# Designing a minibinder against estradiol 17-beta-dehydrogenase 8

Target, estradiol 17-beta-dehydrogenase 8: MALDTFKGQVALVTGGGGGIGRAICLQLARDGARVLVTDLNLEAARETLRLMAGPANHLALPMDVTQHSDVEGVIAAARDRFEAPPSLLVNCAGIADLGPFLSITKARLDKMMDVNLKGTFIVTQAVIRALLEGTQGEGEGEGEGEGRGSVVNISSMAGKAGFPDHSHYVATKGGVIALTKSCAADMAK

Starting binder: RVLNVYEFEITVTLDDDDDKITVTIFLARSPKVVIYFVDISISGDDDDDDDDVSEEIFEDVLRIALARVPDDEFHAELRRQVEEVLARR

A model of the two together, with the target as the first chain:
């Protein structure tokens, strides 16, 4: 289904090299967005790009969501190629390394927190900052939330979530919810 | 100033009685940013078809979340789309 719903929007998808992130990239392309397909694994992002409608309208880039410099580099690439920062962010990068609560090591917990929570924070902050730098803050038209960016945080484990071995994952999910609330409150000021 | 934070939860029980799809969306709106947290859960002992159903539901939920549906219609539209996906299976 090609709907042009996102025509002209620049979208950044983290974790776009596979899974749900890949599916979102394909859908956004069908709906007219210009997509930055990012993943820690550049080859995976390139494979997603090859599958997308209108591959020439998109970019595949490596990005470690835990590294500020990678994120800033992707935003710079968006400005260079699309003459705009991303206005739609989909945070799909994540790790679902599950296991019984008493068996979760500190290292596994730390890694999941770094990628799922800290990475989401870093990318979201950078994108919102870039959007605000692009607006001069006048009463522009309102049409459909002009000047408004959208951030979608993904926590789906559909089809693979069966049992309660999710303690560290649930912790990152709660953290992302709290982050979402706090960010919205700050941006309302 | 207006701060709009909404939590939407829809659980749809499949005909199998033991299978449930729960979609939880946490929508936070501000003048400059709309933020969604989307979680889709399937419970049950089904095969690969559950993964396909989740992907379809997720795509529809994302479309609704980004289409600027008015807040007072968001829950109803979300439920309608989830039920439509389930009806096609």

All structures and binding effects here are computed, and only experiments could confirm them.

## 1. L3V and I40H

Would the binder mutations L3V and I40H weaken or strengthen predicted binding relative to the starting design?

Weaken it, most likely. Originally, the binder's loop residue L3 rests on target A184 and A185, while I40, in strand 3, grazes target S156, M157 and A158. The variant cannot be placed reliably on the target, and either mutation could be responsible. The starting design remains the template, the best design so far and the basis for the next variant.

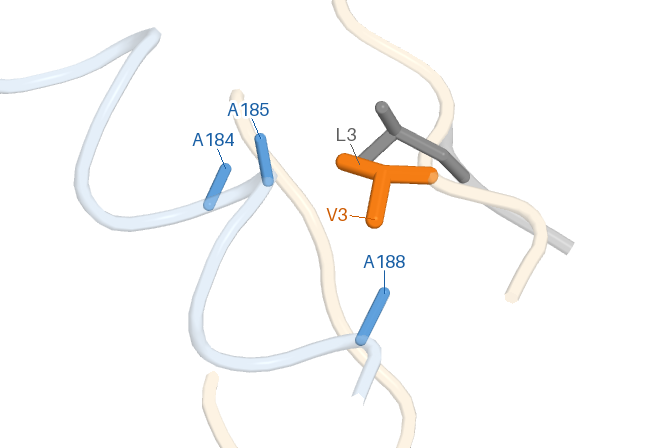
L3V near target A184, A185 and A188, with the old side chain gray, the new one orange and target residues blue. Here and below, any dashes link polar atoms that lie close in one sampled model; the text follows the consensus of the predictions, so the two can differ.

## 2. V5W, R29Y and Y36N

Do V5W, R29Y and Y36N raise predicted affinity?

No, they lower it, leaving no dependable pose. In the template, V5 only brushes target K181 and R29 has no steady partner. Binder Y36, however, lies against target V152 and forms backbone hydrogen bonds with V151 and N153. Asparagine is a poorer strand former and may undermine this pairing, though its effect is not isolated.

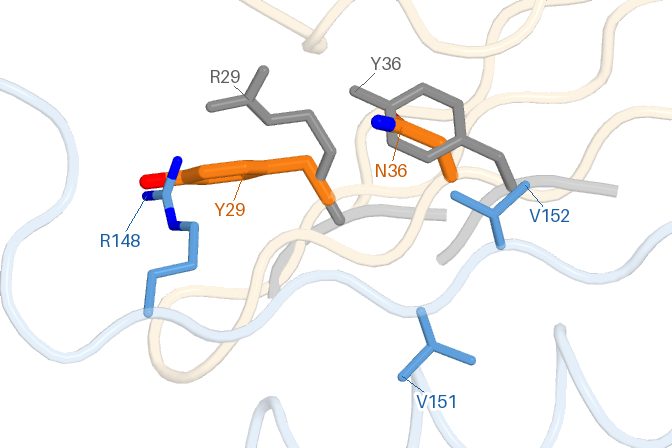
Y36N and R29Y, overlaid on the template's pose, with target R148, V151 and V152.

## 3. R1L, L3E and E59A

Are R1L, L3E and E59A together beneficial, detrimental or neutral?

About neutral in the prediction, so the template stays. Neither new loop residue keeps a steady contact, and A59, in helix 1, retains just a light touch on target Q27. The binder shifts, losing some packing but setting its V2 against target A185 and its F26 and A28 against target A184, which may compensate.

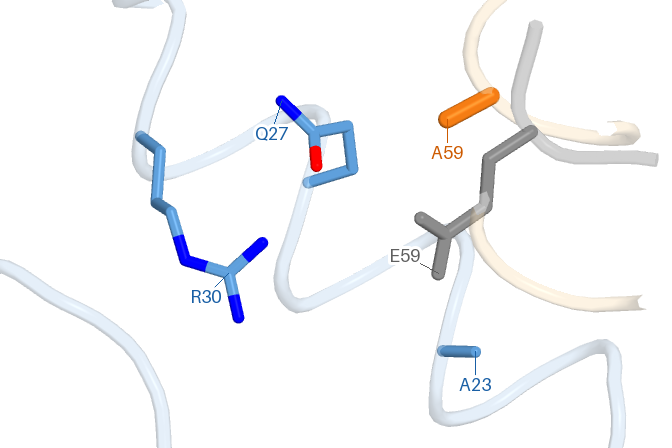
E59A with target A23, Q27 and R30.

## 4. K32D, V38T and I42H

Is a variant with K32D, V38T and I42H expected to bind more weakly or more strongly than the template?

More weakly, most likely, and its placement is uncertain. Template K32 leans on target L132 and pairs with the backbone of target G149. Binder V38 pairs with target N153 and S155, while binder I42 makes only glancing contact. Side chains can disturb backbone pairing indirectly, but no single cause emerges here.

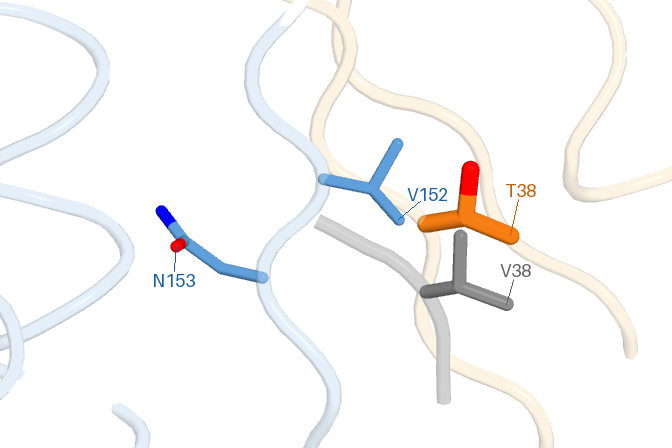
V38T, overlaid on the template's pose, with target V152 and N153.

## 5. K32Q, F37D and I40V

Do K32Q, F37D and I40V bring a gain in computed affinity?

No, computed affinity falls, and no convincing complex forms. In strand 3 of the template, F37 sits among target N153, S155, K173, V176 and I177. Aspartate would put a charge on this partly nonpolar patch, a plausible penalty, although the other mutations may contribute.

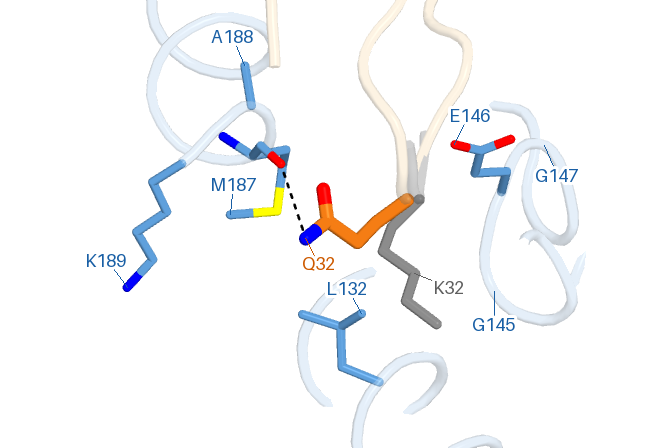
K32Q with target L132, G145 to G147 and M187 to K189.

## 6. A28G, I35V and F58Y

Which word fits A28G, I35V and F58Y: beneficial, detrimental or neutral?

Detrimental, by prediction, with the pose unresolved. Template A28 skims target T180 and A184, template I35 fits against target V151, T180 and C183, and template F58 meets target I20, I24 and I154. Glycine could loosen strand 2, valine could leave a gap, and tyrosine's hydroxyl may suit those isoleucines poorly.

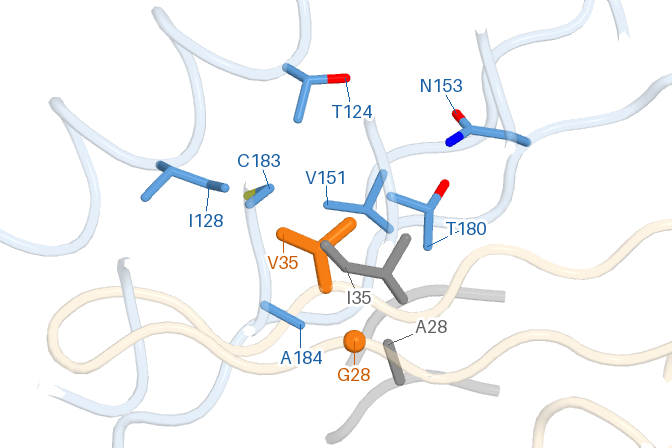
I35V and A28G, overlaid on the template's pose, with target residues including V151, T180, C183 and A184.

## 7. F37H, E59A and L66F

Would F37H, E59A and L66F make modelled binding weaker or stronger?

Stronger, most likely, and this variant becomes the template. Binder H37 stays against target V176 and I177 and adds a hydrogen bond to S155. Binder A59 settles on target Q27. Further along helix 1, F66 keeps leucine's contacts with target F6 and L88 and also reaches L28, V90, S150 and V152. Filling this largely hydrophobic pocket probably helps, but the gain belongs to the mutations jointly.

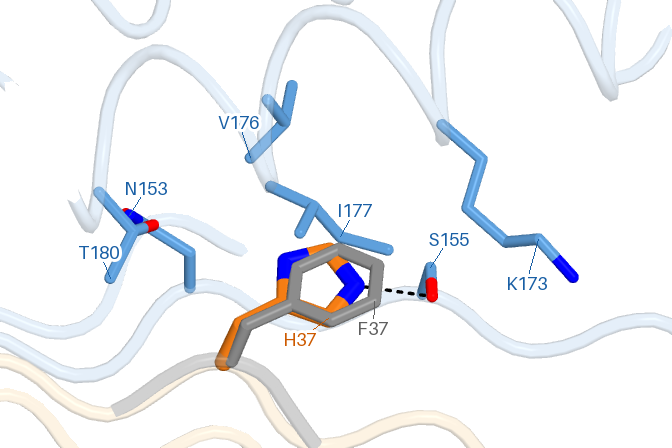
F37H with target N153, S155, K173, V176, I177 and T180.

## 8. F26L

Is F26L predicted to be a gain-of-affinity mutation?

Yes, predicted affinity improves, and L26 is kept. This strand 2 position still contacts target K181 but exchanges I177 for T180. Elsewhere, binder K32 gains a hydrogen bond to the backbone of target K189, and binder L62 reaches target V90. The smaller side chain may seat the binder more comfortably against the target helix.

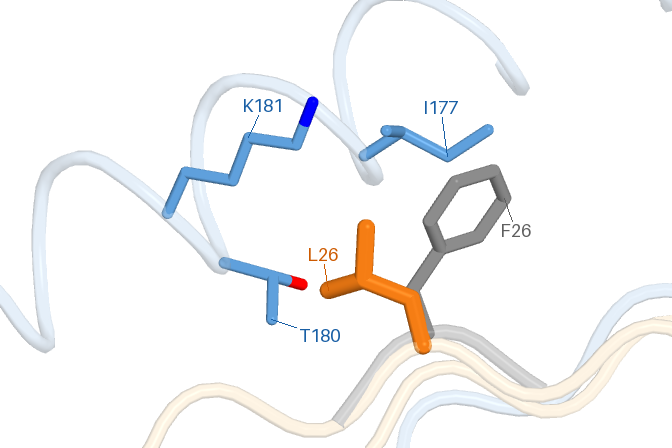
F26L with target I177, T180 and K181.

## 9. R1Y, H37Y and L62Y

Is the combination of R1Y, H37Y and L62Y beneficial, detrimental or neutral?

It is computed to be detrimental and is dropped. Binder Y1 lies on target A188 and K189, and binder Y37 preserves the hydrogen bond to target S155. Binder Y62 adds hydrogen bonds to target Q27, L28 and D31 but leaves V90, while binder A59 loses target Q27. The added contacts do not explain the result, though tyrosine may crowd helix 1.

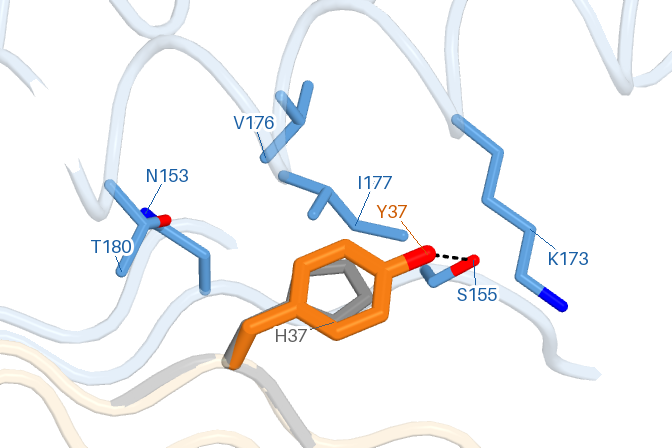
H37Y with target N153, S155, K173, V176, I177 and T180.

## 10. D39Y and R63G

With D39Y and R63G, is predicted binding weaker or stronger than the template's?

Weaker, most likely. In strand 3, Y39 forfeits aspartate's salt bridge with target K173 and hydrogen bond to S155. In helix 1, G63 gives up arginine's salt bridge with target D31 and hydrogen bond to Q27. Either loss of a complementary charge could matter, and neither mutation is kept.

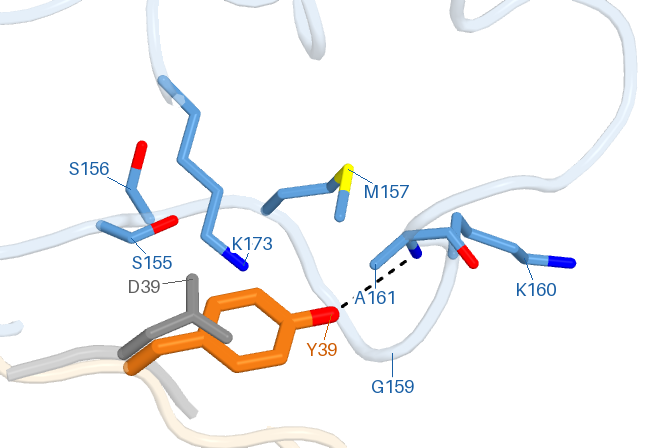
D39Y with target residues including S155, M157 and K173.

## 11. V38L and A59T

Do V38L and A59T increase modelled affinity?

No, they reduce it, so the template stands. Binder L38 keeps its backbone pairing and adds packing against target V152 and I154, while binder T59 extends to target A23 and I24. However, hydrogen bonds from binder D39 to target S155 and from binder I40 to target M157 disappear. The extra bulk may push strand 3 out of alignment.

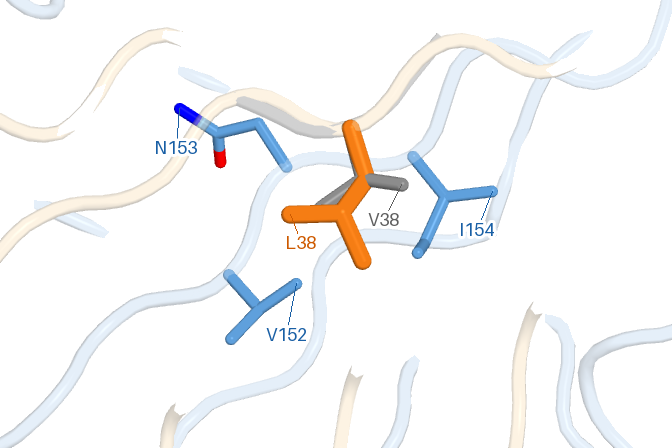
V38L with target V152, N153 and I154.

## 12. Y36W, S41E and L62V

Should Y36W, S41E and L62V be called beneficial, detrimental or neutral?

Beneficial, as predicted, and all three enter the template. Binder W36 preserves tyrosine's backbone pairing and contact with target V152. Where serine only grazed target M157, binder E41 rests against it and forms a salt bridge with target K173. Binder V62 keeps target I24 and trades V90 for V152. The new charge pair is an appealing explanation, but it is not tested alone.

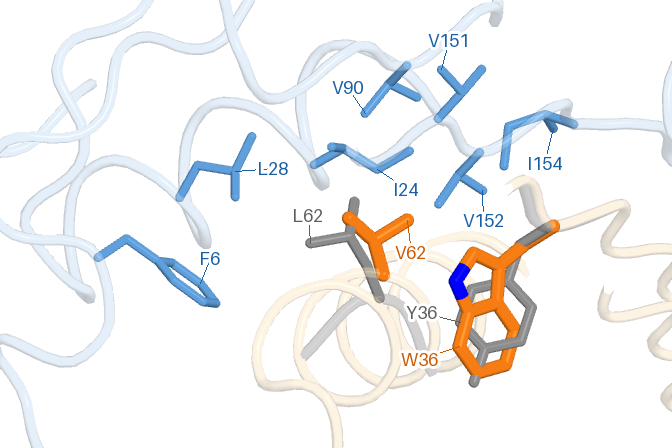
Y36W and L62V with target residues including I24, V90, V151 and V152.

## 13. F66V

Is the F66V variant expected to bind more weakly or more strongly than the template?

More weakly, most likely, so F66 stays. Valine still touches target F6 and L88 but falls short of L28, V90, S150 and V152. New backbone hydrogen bonds elsewhere do not make up the difference. This lone mutation supports the idea that the pocket needs a large hydrophobic side chain.

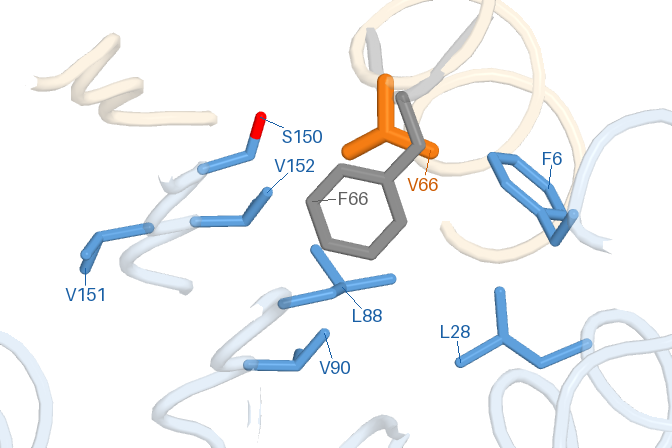
F66V with target F6, L28, L88, V90 and S150 to V152.

## 14. D19N

Is D19N computed to be a gain-of-affinity mutation?

No, predicted affinity is essentially unchanged, and the template keeps D19. Neither side chain at this loop position contacts the target steadily, which probably explains why removing the charge matters little.

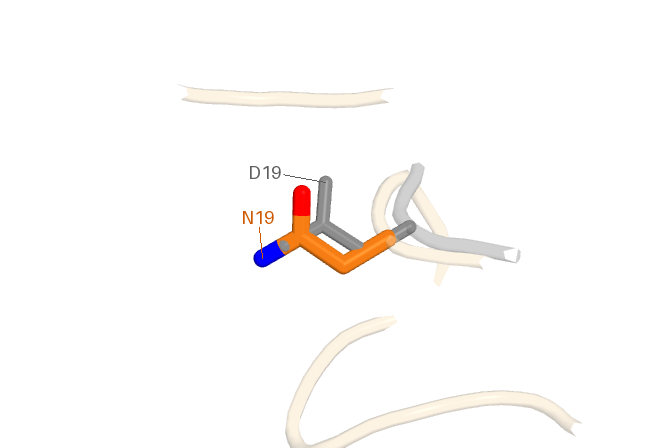
D19N, with no target residue close enough to draw.

## 15. R1G and Q81V

Are R1G and Q81V beneficial, detrimental or neutral?

Beneficial in the calculation, and both are carried forward. Binder R1 only brushes target A188, whereas G1 forms a backbone hydrogen bond with it. Position 81, in binder helix 2, has no steady contact before or after. Binder G44 also pairs with target G159, though binder E7 loses its salt bridge to target K181 and binder H37 leaves target V176. Glycine's flexibility may help, but an indirect effect of V81 remains possible.

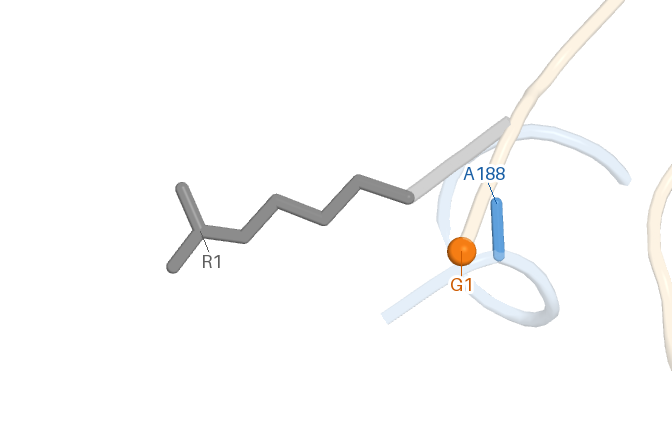
R1G with target A188.

## 16. V2G, T22I and A67M

Would V2G, T22I and A67M weaken or strengthen predicted binding?

Probably neither; it is roughly equal, and the template stays. Binder position 2 remains peripheral, position 22 still lacks a steady partner, and M67 lies on target F6 as alanine does. The salt bridge from binder E7 to target K181 returns while the bond from binder G1 to target A188 goes, changes that may offset each other.

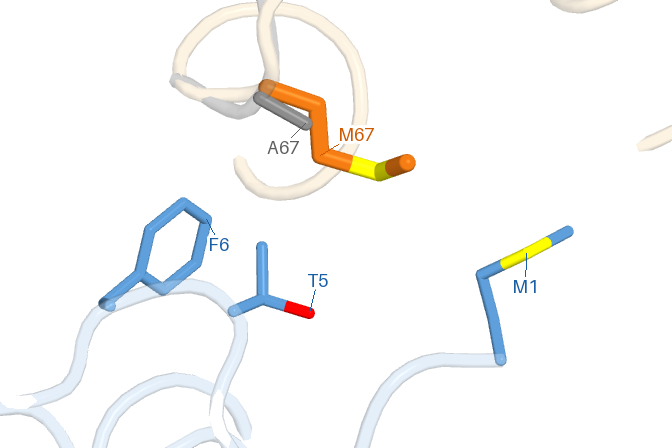
A67M with target M1, T5 and F6.

## What the target wants from a binder

The best design is variant 15, predicted to be far better than the start. It carries R1G, F26L, Y36W, F37H, S41E, E59A, L62V, L66F and Q81V.

Final binder: GVLNVYEFEITVTLDDDDDKITVTILLARSPKVVIWHVDIEISGDDDDDDDDVSEEIFADVVRIAFARVPDDEFHAELRRVVEEVLARR

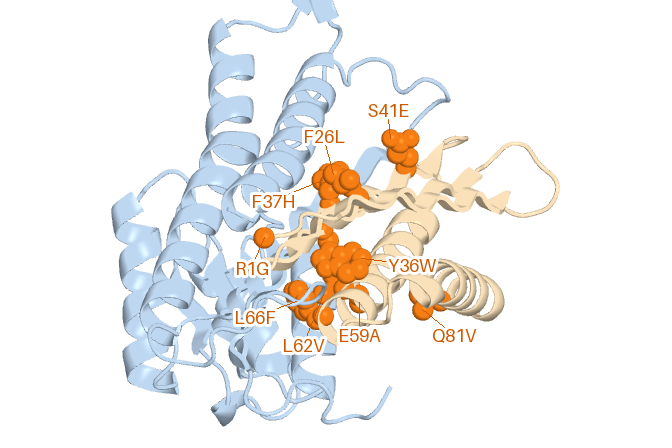
The final complex, with the target pale blue, the binder pale orange and side chains that differ from the start as orange spheres.

The predictions favor a binder whose strand 3 and flanking loops pair, backbone to backbone, along target R148 to G159. On that strand, the favored design has hydrophobic I35, an aromatic residue at 36, compact V38, and a histidine at 37 that hydrogen-bonds to target S155. Its acidic D39 and E41 both meet target K173. On binder strand 2, leucine is preferred to phenylalanine at 26.

Binder helix 1 supplies the other main surface. The clearest preference is for a large hydrophobic residue at 66, accompanied by F58, small nonpolar residues at 59 and 62, and R63 near target D31.

The predictions argue against shrinking binder F66. With less certainty, because these mutations come in groups, they also disfavor removing the charges at binder positions 39 and 63, placing asparagine at 36 or aspartate at 37, and adding bulk at 38, 59 or 62, even when it creates more contacts.